Client: My target is a cytochrome c from Gammaproteobacteria: MINSSLFAYAETSHRTPSIKKQQALLHLLKQDCGSCHGMLLKGGLGPPLLMKNLEDKPIELIINTILYGRPGTAMPPWQGLLSTQDATWLAQQLKTGVIE

The starting design is an 88-residue minibinder: PLSEEERRLFRESIAEMRKTREGRAILLIIGHLIEYIRAEGNYSPEEKERVVGLGERNVLRYFKKRVSEEDAKRIARIFAKYMREALA

The two are predicted to dock like this:
């Protein structure tokens, strides 16, 4: 039997998307998110998504907004296309400004 | 507008998409965007076309895994035509 420590390690190793998935997520960010938030994330149909615009928002709020959308706004839910791992990675990239 | 043949393929494509979580998610995204944009009414033609492109790319991505690339492109273009008509 594989012990609980080994399972926990394997789960931790899957928290970050693969490099190939990261490239796909960055493409999705530019093409799909950029369609509403601006191709440079400076705003458009949706609000800007630069680090300065997100710095006061808890990362959990950003993750949940990606997954479940925002009722009463144009932001649709993405959970059927993006896993929680994917949304978490995207939220981290946006909040740290590393993609700017 | 969609032809009779295009409407038939559109309905069949939706029925196929409803069979999977991925397909239902794409349909939900497209429906949400159309509903909200029509209700607000303050979007430029350029903004509407970007939303059409979003829908078209996701439908294309979905069907490229399931049918020929030629058929996937035809289906995606039909969804784009539907979205343009809905957002007109």
């Amino acid at each position: 039997m594989i012990n609980s420590s080994l399972f926990a390690y394997a789960e931790t190793s899957h928290r970050t998307p693969s490099i190939k998935k990261q490239q796909a997520l960055l493409h999705l960010l530019k093409q799909d998110c950029g369609s509403c938030h601006g191709m440079l994330l400076k705003g458009g149909l949706g609000p800007p998504l630069l680090m300065k615009n997100l710095e006061d928002k808890p990362i959990e709020l950003i993750i949940n907004t990606i997954l479940y959308g925002r009722p009463g706004t144009a932001m649709p839910p993405w959970q059927g296309l993006l896993s929680t791992q994917d949304a978490t990675w995207l939220a981290q990239q946006l909040k740290t400004g590393v993609i700017e | 507008p969609l032809s009779e043949e295009e409407r038939r393929l559109f309905r069949e494509s939706i029925a196929e998409m409803r069979k999977t979580r991925e397909g239902r998610a794409i349909l939900l995204i497209i429906g949400h965007l159309i509903e909200y944009i029509r209700a607000e009414g303050n979007y430029s033609p350029e903004e509407k076309e970007r939303v059409v492109g979003l829908g078209e790319r996701n439908v294309l991505r979905y069907f490229k895994k399931r049918v020929s690339e030629e058929d996937a492109k035809r289906i995606a273009r039909i969804f784009a035509k539907y979205m343009r008509e809905a957002l007109a």

Where do they meet?

Consultant: The binder's helix 2 lies along the target loop from Gly72 to Leu81. Helix 3 faces the target's Gln31, Asp32 and Ser35 and reaches its Leu45. All structures and outcomes here are computed, not measured in a lab. Each trial modifies the parent sequence, meaning the best design so far.

Client: Is L28V a gain, a loss or neutral for binding?

Consultant: Neutral, as predicted, so the parent sequence stays. Binder Leu28 in helix 2 rests against target Pro77, and valine does too. The smaller hydrophobic side chain seems sufficient.

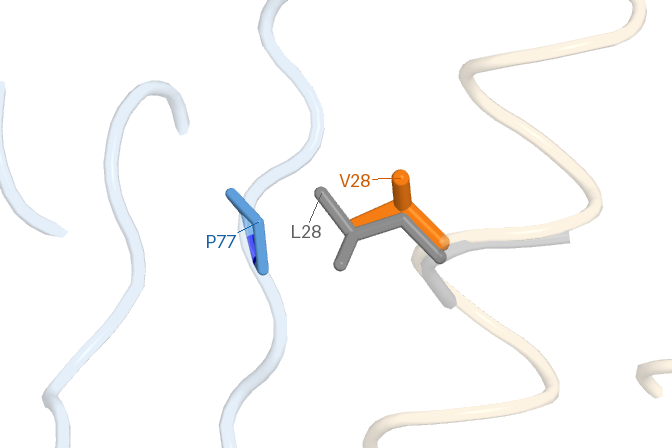
L28V beside target Pro77, with the old side chain gray, the new one orange and target residues blue. Here and below, any dashes link polar atoms that lie close in one sampled model; the text goes by what most predictions agree on, which may be fewer bonds.

Client: Does I29S improve recognition of the target?

Consultant: No, predicted recognition worsens. Binder Ile29 nestles against target Pro76, Trp78 and Leu81, while the serine variant has no reliable placement. A small polar side chain probably covers this hydrophobic patch poorly.

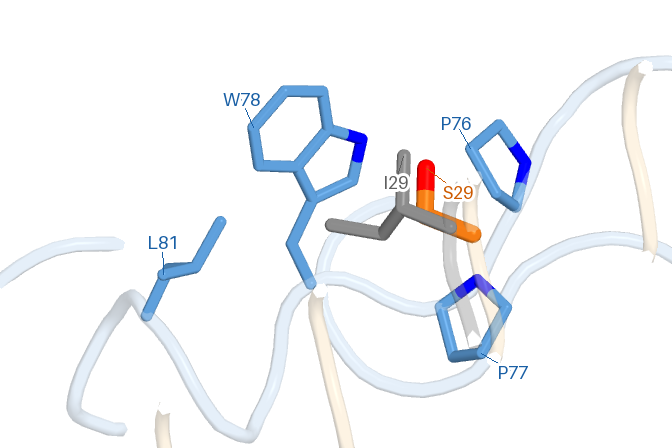
I29S with target Pro76, Pro77, Trp78 and Leu81.

Client: Is binding better after Y43A with R50Q, or not?

Consultant: Better, the prediction says, and both enter the parent sequence. In a binder loop, Tyr43 leans on target Leu45, which alanine only grazes. In helix 3, Gln50 keeps Arg50's contact with target Ser35 without the positive charge. Less bulk or less charge may help, but neither mutation can be credited alone.

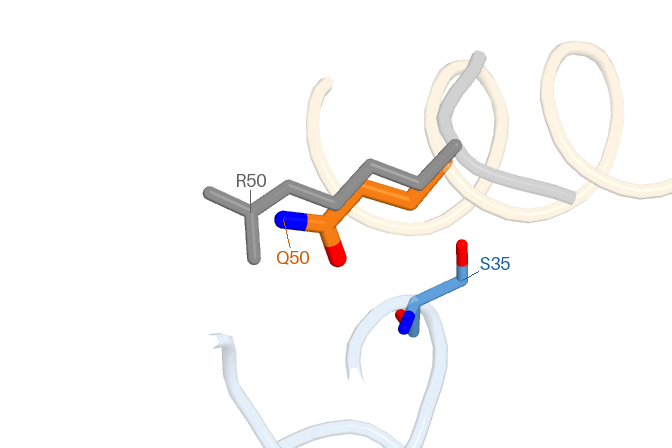
R50Q beside target Ser35.

Client: How would you label L54H: gain, loss or neutral?

Consultant: A large predicted loss. Binder Leu54 in helix 3 touches target Asp32, Ser35 and Trp78, and with histidine no convincing complex emerges. A rigid, polar ring may fit badly where leucine supplies nonpolar packing.

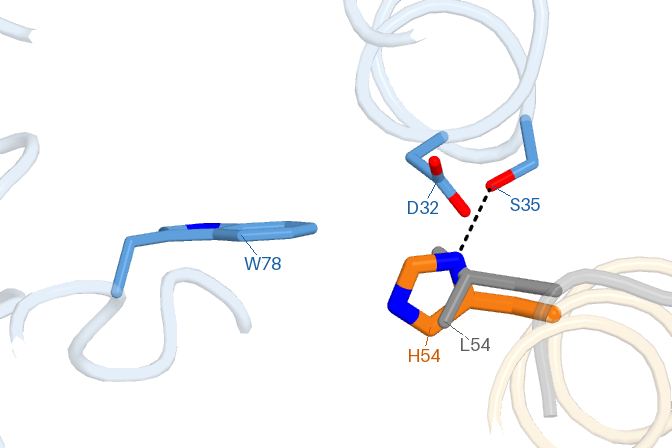
L54H with target Asp32, Ser35 and Trp78.

Client: Does K73R confer improved recognition?

Consultant: No, predicted recognition is essentially unaffected, so Lys73 stays. This binder position is in helix 4, where neither positively charged side chain makes lasting contact with the target.

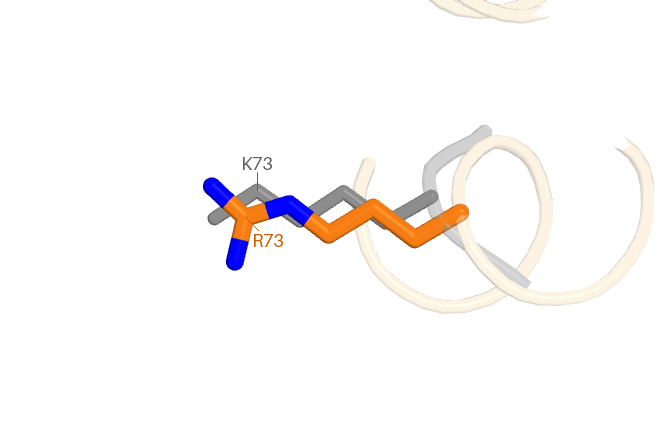
K73R, with no target residue near enough to draw.

Client: Is binding better after R21F?

Consultant: No, it's predicted to be worse. Binder Arg21 in helix 2 hydrogen-bonds to the target's Gln79 backbone and touches its Gly80. Phenylalanine instead meets target Leu28, Leu81 and Leu82, and the binder shifts. Binder Arg24, Ala25 and Leu28 pick up target Leu81, Trp78 and Pro76, respectively. Meanwhile, binder Glu22 and Ala25 lose target Leu81, and Ala25 also loses target Gly80. The new packing apparently fails to make up for the hydrogen bond and original seating.

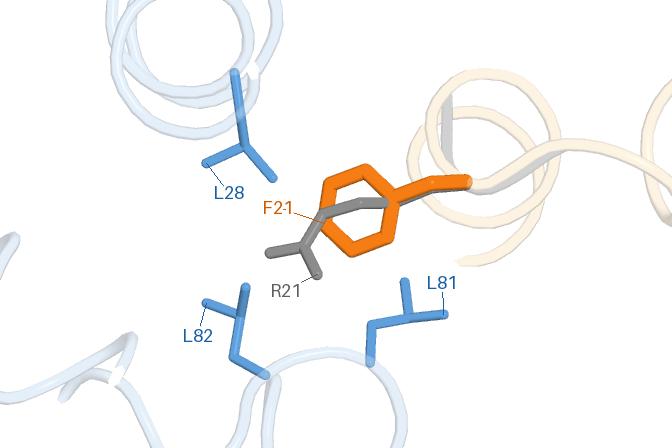
R21F with target Leu28, Leu81 and Leu82, the old binder laid onto the new pose.

Client: Gain, loss or neutral for Y36F with N58E?

Consultant: A large loss in predicted binding. Binder Tyr36 in helix 2 covers target Gly72, Thr73 and Ala74, while Asn58 in helix 3 hydrogen-bonds to target Asp32. The variant's placement is uncertain. Phenylalanine lacks the hydroxyl, and glutamate could repel Asp32, but their effects can't be separated.

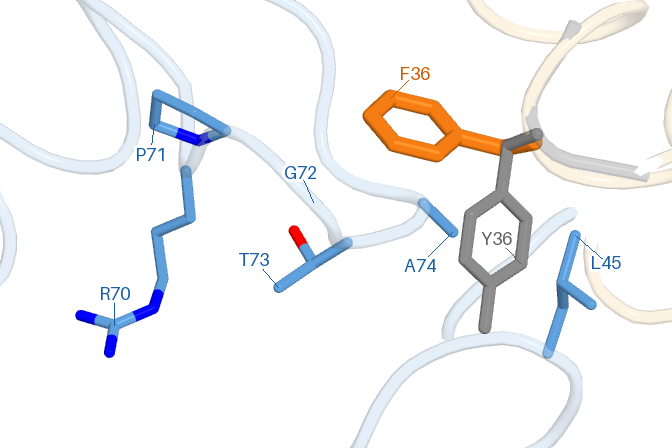
Y36F laid onto the parent pose, near target Leu45 and Arg70 through Ala74.

Client: Do A25F and I37W together improve recognition?

Consultant: No, modelled recognition worsens sharply, leaving no dependable pose. In binder helix 2, Ala25 sits against target Gly80 and Leu81, and Ile37 against target Leu45. Either large aromatic replacement could crowd the interface.

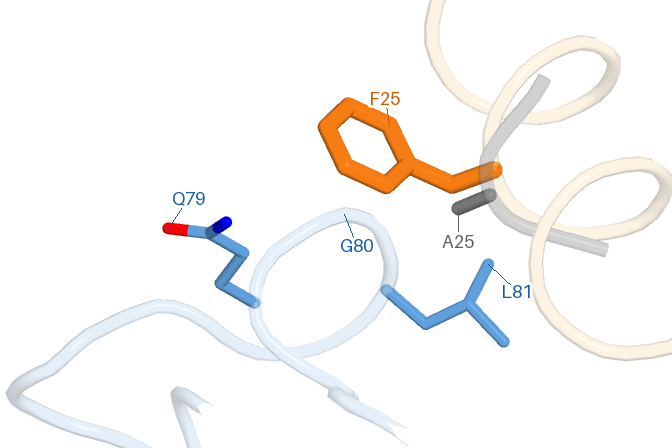
A25F with target Gln79, Gly80 and Leu81.

Client: Is binding better after Y36N, or not?

Consultant: Not better. It's predicted to be far worse, with no clear docking arrangement. Asparagine probably can't replace the broad ring that binder Tyr36 lays across target Gly72 through Ala74.

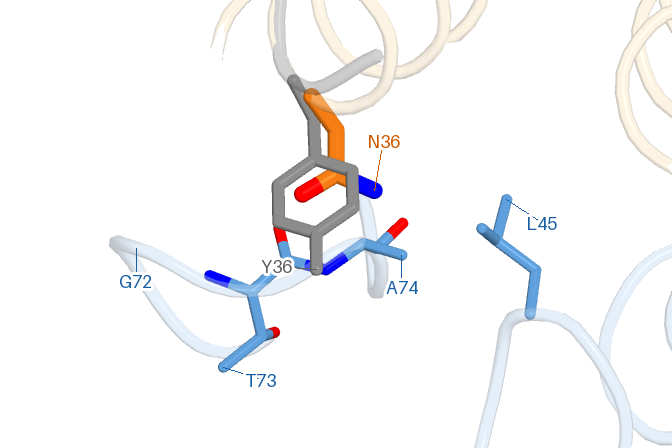
Y36N laid onto the parent pose, with target Leu45, Gly72, Thr73 and Ala74.

Client: Is N58G with R61G a gain, a loss or neutral?

Consultant: A large computed loss, with the complex left unresolved. Target Asp32 accepts a hydrogen bond from binder Asn58 and forms a salt bridge with binder Arg61. Glycines offer neither and may also loosen helix 3. Which mutation matters more is unclear from this pair.

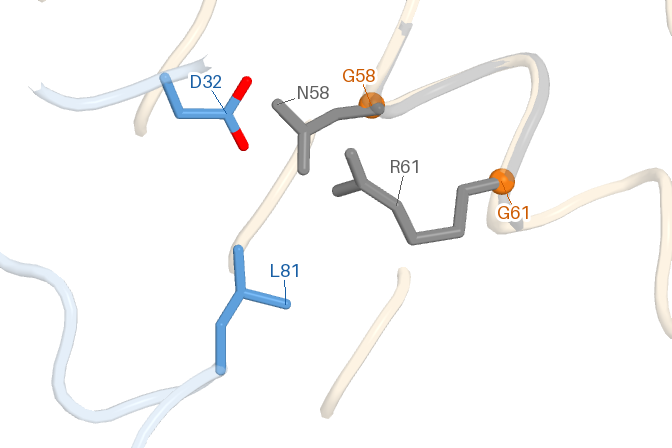
N58G and R61G laid onto the parent pose, with target Asp32 and Leu81.

Client: Does E47F give better recognition?

Consultant: No, it's expected to be much worse. Binder Glu47 in helix 3 lies against target Leu45, and the variant can't be placed reliably. Although leucine is a hydrophobic neighbor, the ring may be the wrong shape for this spot.

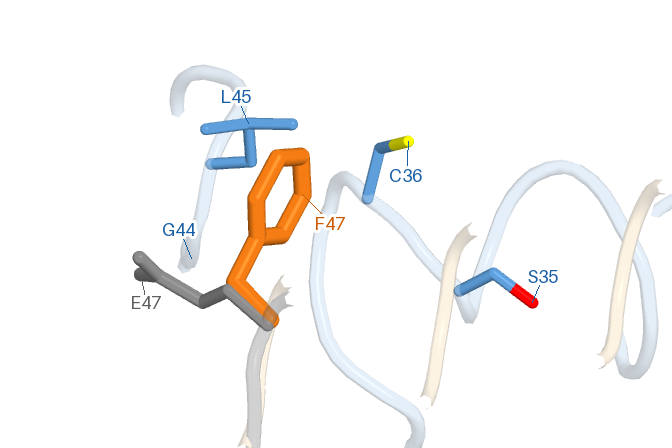
E47F laid onto the parent pose, with target Ser35, Cys36, Gly44 and Leu45.

Client: After H32M with E47V, is binding better?

Consultant: No, far worse by prediction, with no settled pose. Binder His32 in helix 2 hydrogen-bonds to the target backbone at Thr73 and Met75 and presses against its Met75 and Pro76. Methionine can't reproduce those bonds. Valine, shorter than binder Glu47 and less suited to a helix, may miss target Leu45. Either mutation could be responsible.

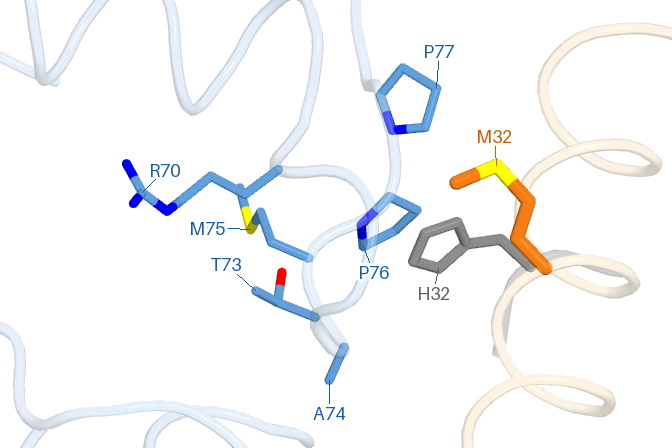
H32M laid onto the parent pose, with target Arg70 and Thr73 through Pro77.

Client: Which label fits Q50N: gain, loss or neutral?

Consultant: A large predicted gain, and it joins the parent sequence. Binder Asn50 touches target Ser35 as glutamine does. Elsewhere, binder Tyr36 now reaches target Leu45, and binder Glu47 hydrogen-bonds to that leucine's backbone. Shortening the side chain by one carbon may let its neighbors settle closer.

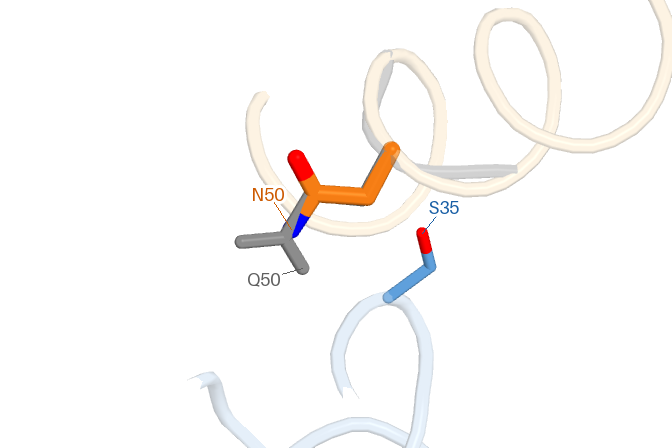
Q50N beside target Ser35.

Client: Does R57P improve recognition?

Consultant: No, predicted recognition falls steeply. Binder Arg57 touches target Gln31 and hydrogen-bonds to its backbone, forms a salt bridge with target Asp32, and hydrogen-bonds to target Ser35. The variant has no trustworthy pose. Proline can't supply those polar interactions and may distort helix 3.

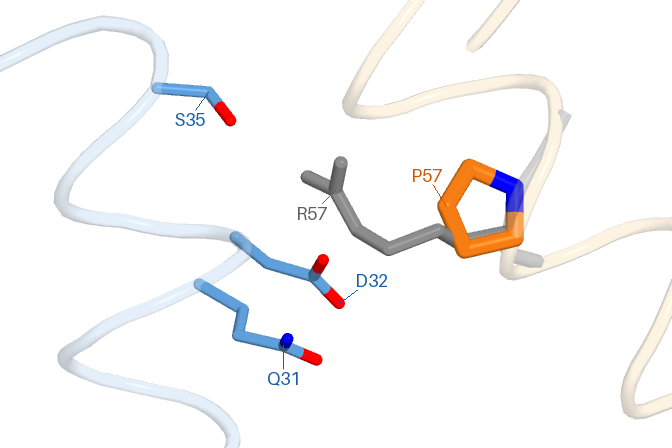
R57P laid onto the parent pose, with target Gln31, Asp32 and Ser35.

Client: Is binding better after R57S, or not?

Consultant: It's predicted to be far worse, again without a clear placement. Serine disrupts helices less than proline, so the shared problem is probably the loss of arginine's reach, charge and hydrogen bonds.

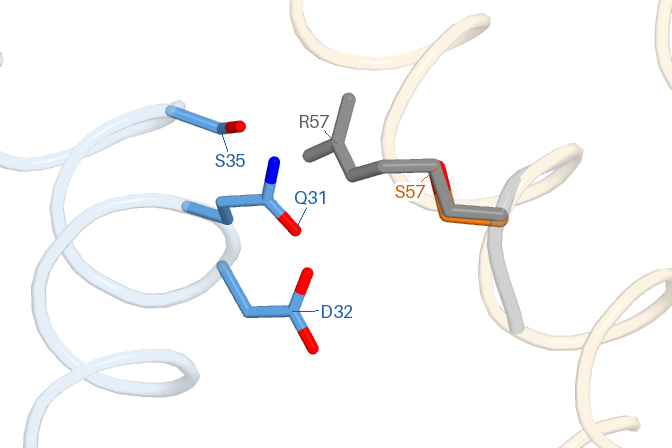
R57S laid onto the parent pose, with target Gln31, Asp32 and Ser35.

Client: Gain, loss or neutral for E47R with N50D?

Consultant: A large predicted loss, and the docking becomes uncertain. Arginine reverses binder Glu47's charge and probably forfeits its bond to the target's Leu45 backbone. Aspartate keeps binder Asn50's size but puts a negative charge beside target Ser35. Either or both could hurt.

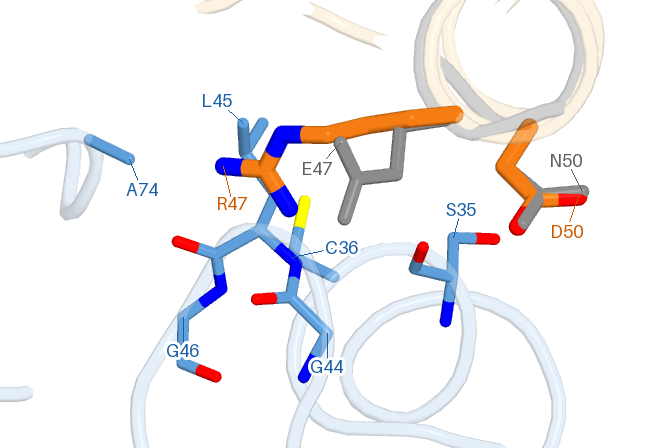
E47R and N50D laid onto the parent pose, with target residues including Ser35, Cys36 and Leu45.

Client: Does N58L confer improved recognition?

Consultant: Yes, predicted recognition improves, and the mutation is kept. Binder Asn58's hydrogen bond to target Asp32 goes, and leucine only brushes target Asp32, Trp78 and Leu81. Binder Tyr36 also loses target Leu45, binder Glu47 loses its bond to that backbone, and binder Arg57 stops packing against target Gln31, though their hydrogen bond remains. These contacts don't explain the gain. Leucine's greater preference for helices might contribute.

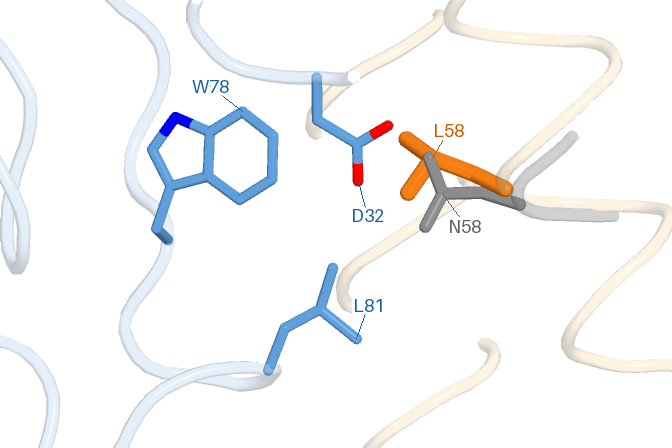
N58L with target Asp32, Trp78 and Leu81.

Client: Which design is best overall?

Consultant: The one carrying Y43A, R50N (by way of glutamine) and N58L. Its interface is confidently modelled, and its predicted binding is far better than the starting design's. Its sequence is: PLSEEERRLFRESIAEMRKTREGRAILLIIGHLIEYIRAEGNASPEEKENVVGLGERLVLRYFKKRVSEEDAKRIARIFAKYMREALA

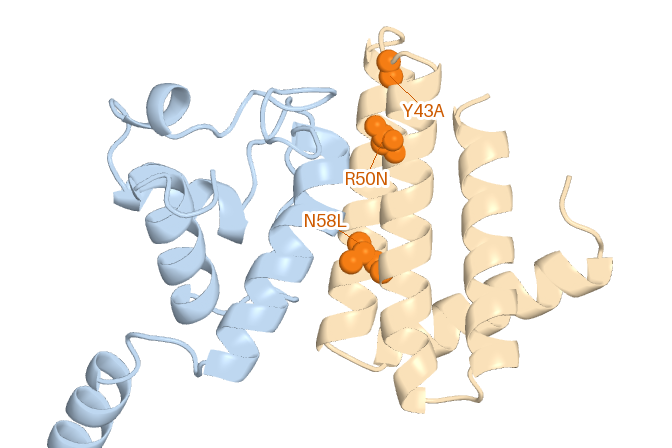
The final complex, with the target pale blue, the binder pale orange and side chains that differ from the start as orange spheres.

Client: What does this target want from a binder?

Consultant: On helix 2, the predictions favor hydrophobic Ile29 against target Pro76 and Trp78, aromatic Tyr36 over target Gly72 through Ala74, and arginine over phenylalanine at position 21. Small Ala25 and hydrogen-bonding His32 also look worth keeping, though they change only in paired mutations. Binder position 28 accepts leucine or valine.

On helix 3, they favor Glu47 by target Leu45, a short neutral amide at position 50 by target Ser35, and leucines at 54 and 58. Target Asp32 is best met by the long, positive Arg57, probably supported by binder Arg61.

They disfavor polar replacements at binder positions 29, 36 and 54, phenylalanine at 47, and short side chains at 57. Paired mutations also caution against crowding helix 2 with large rings, or putting glycines or new charges on the contact face of helix 3.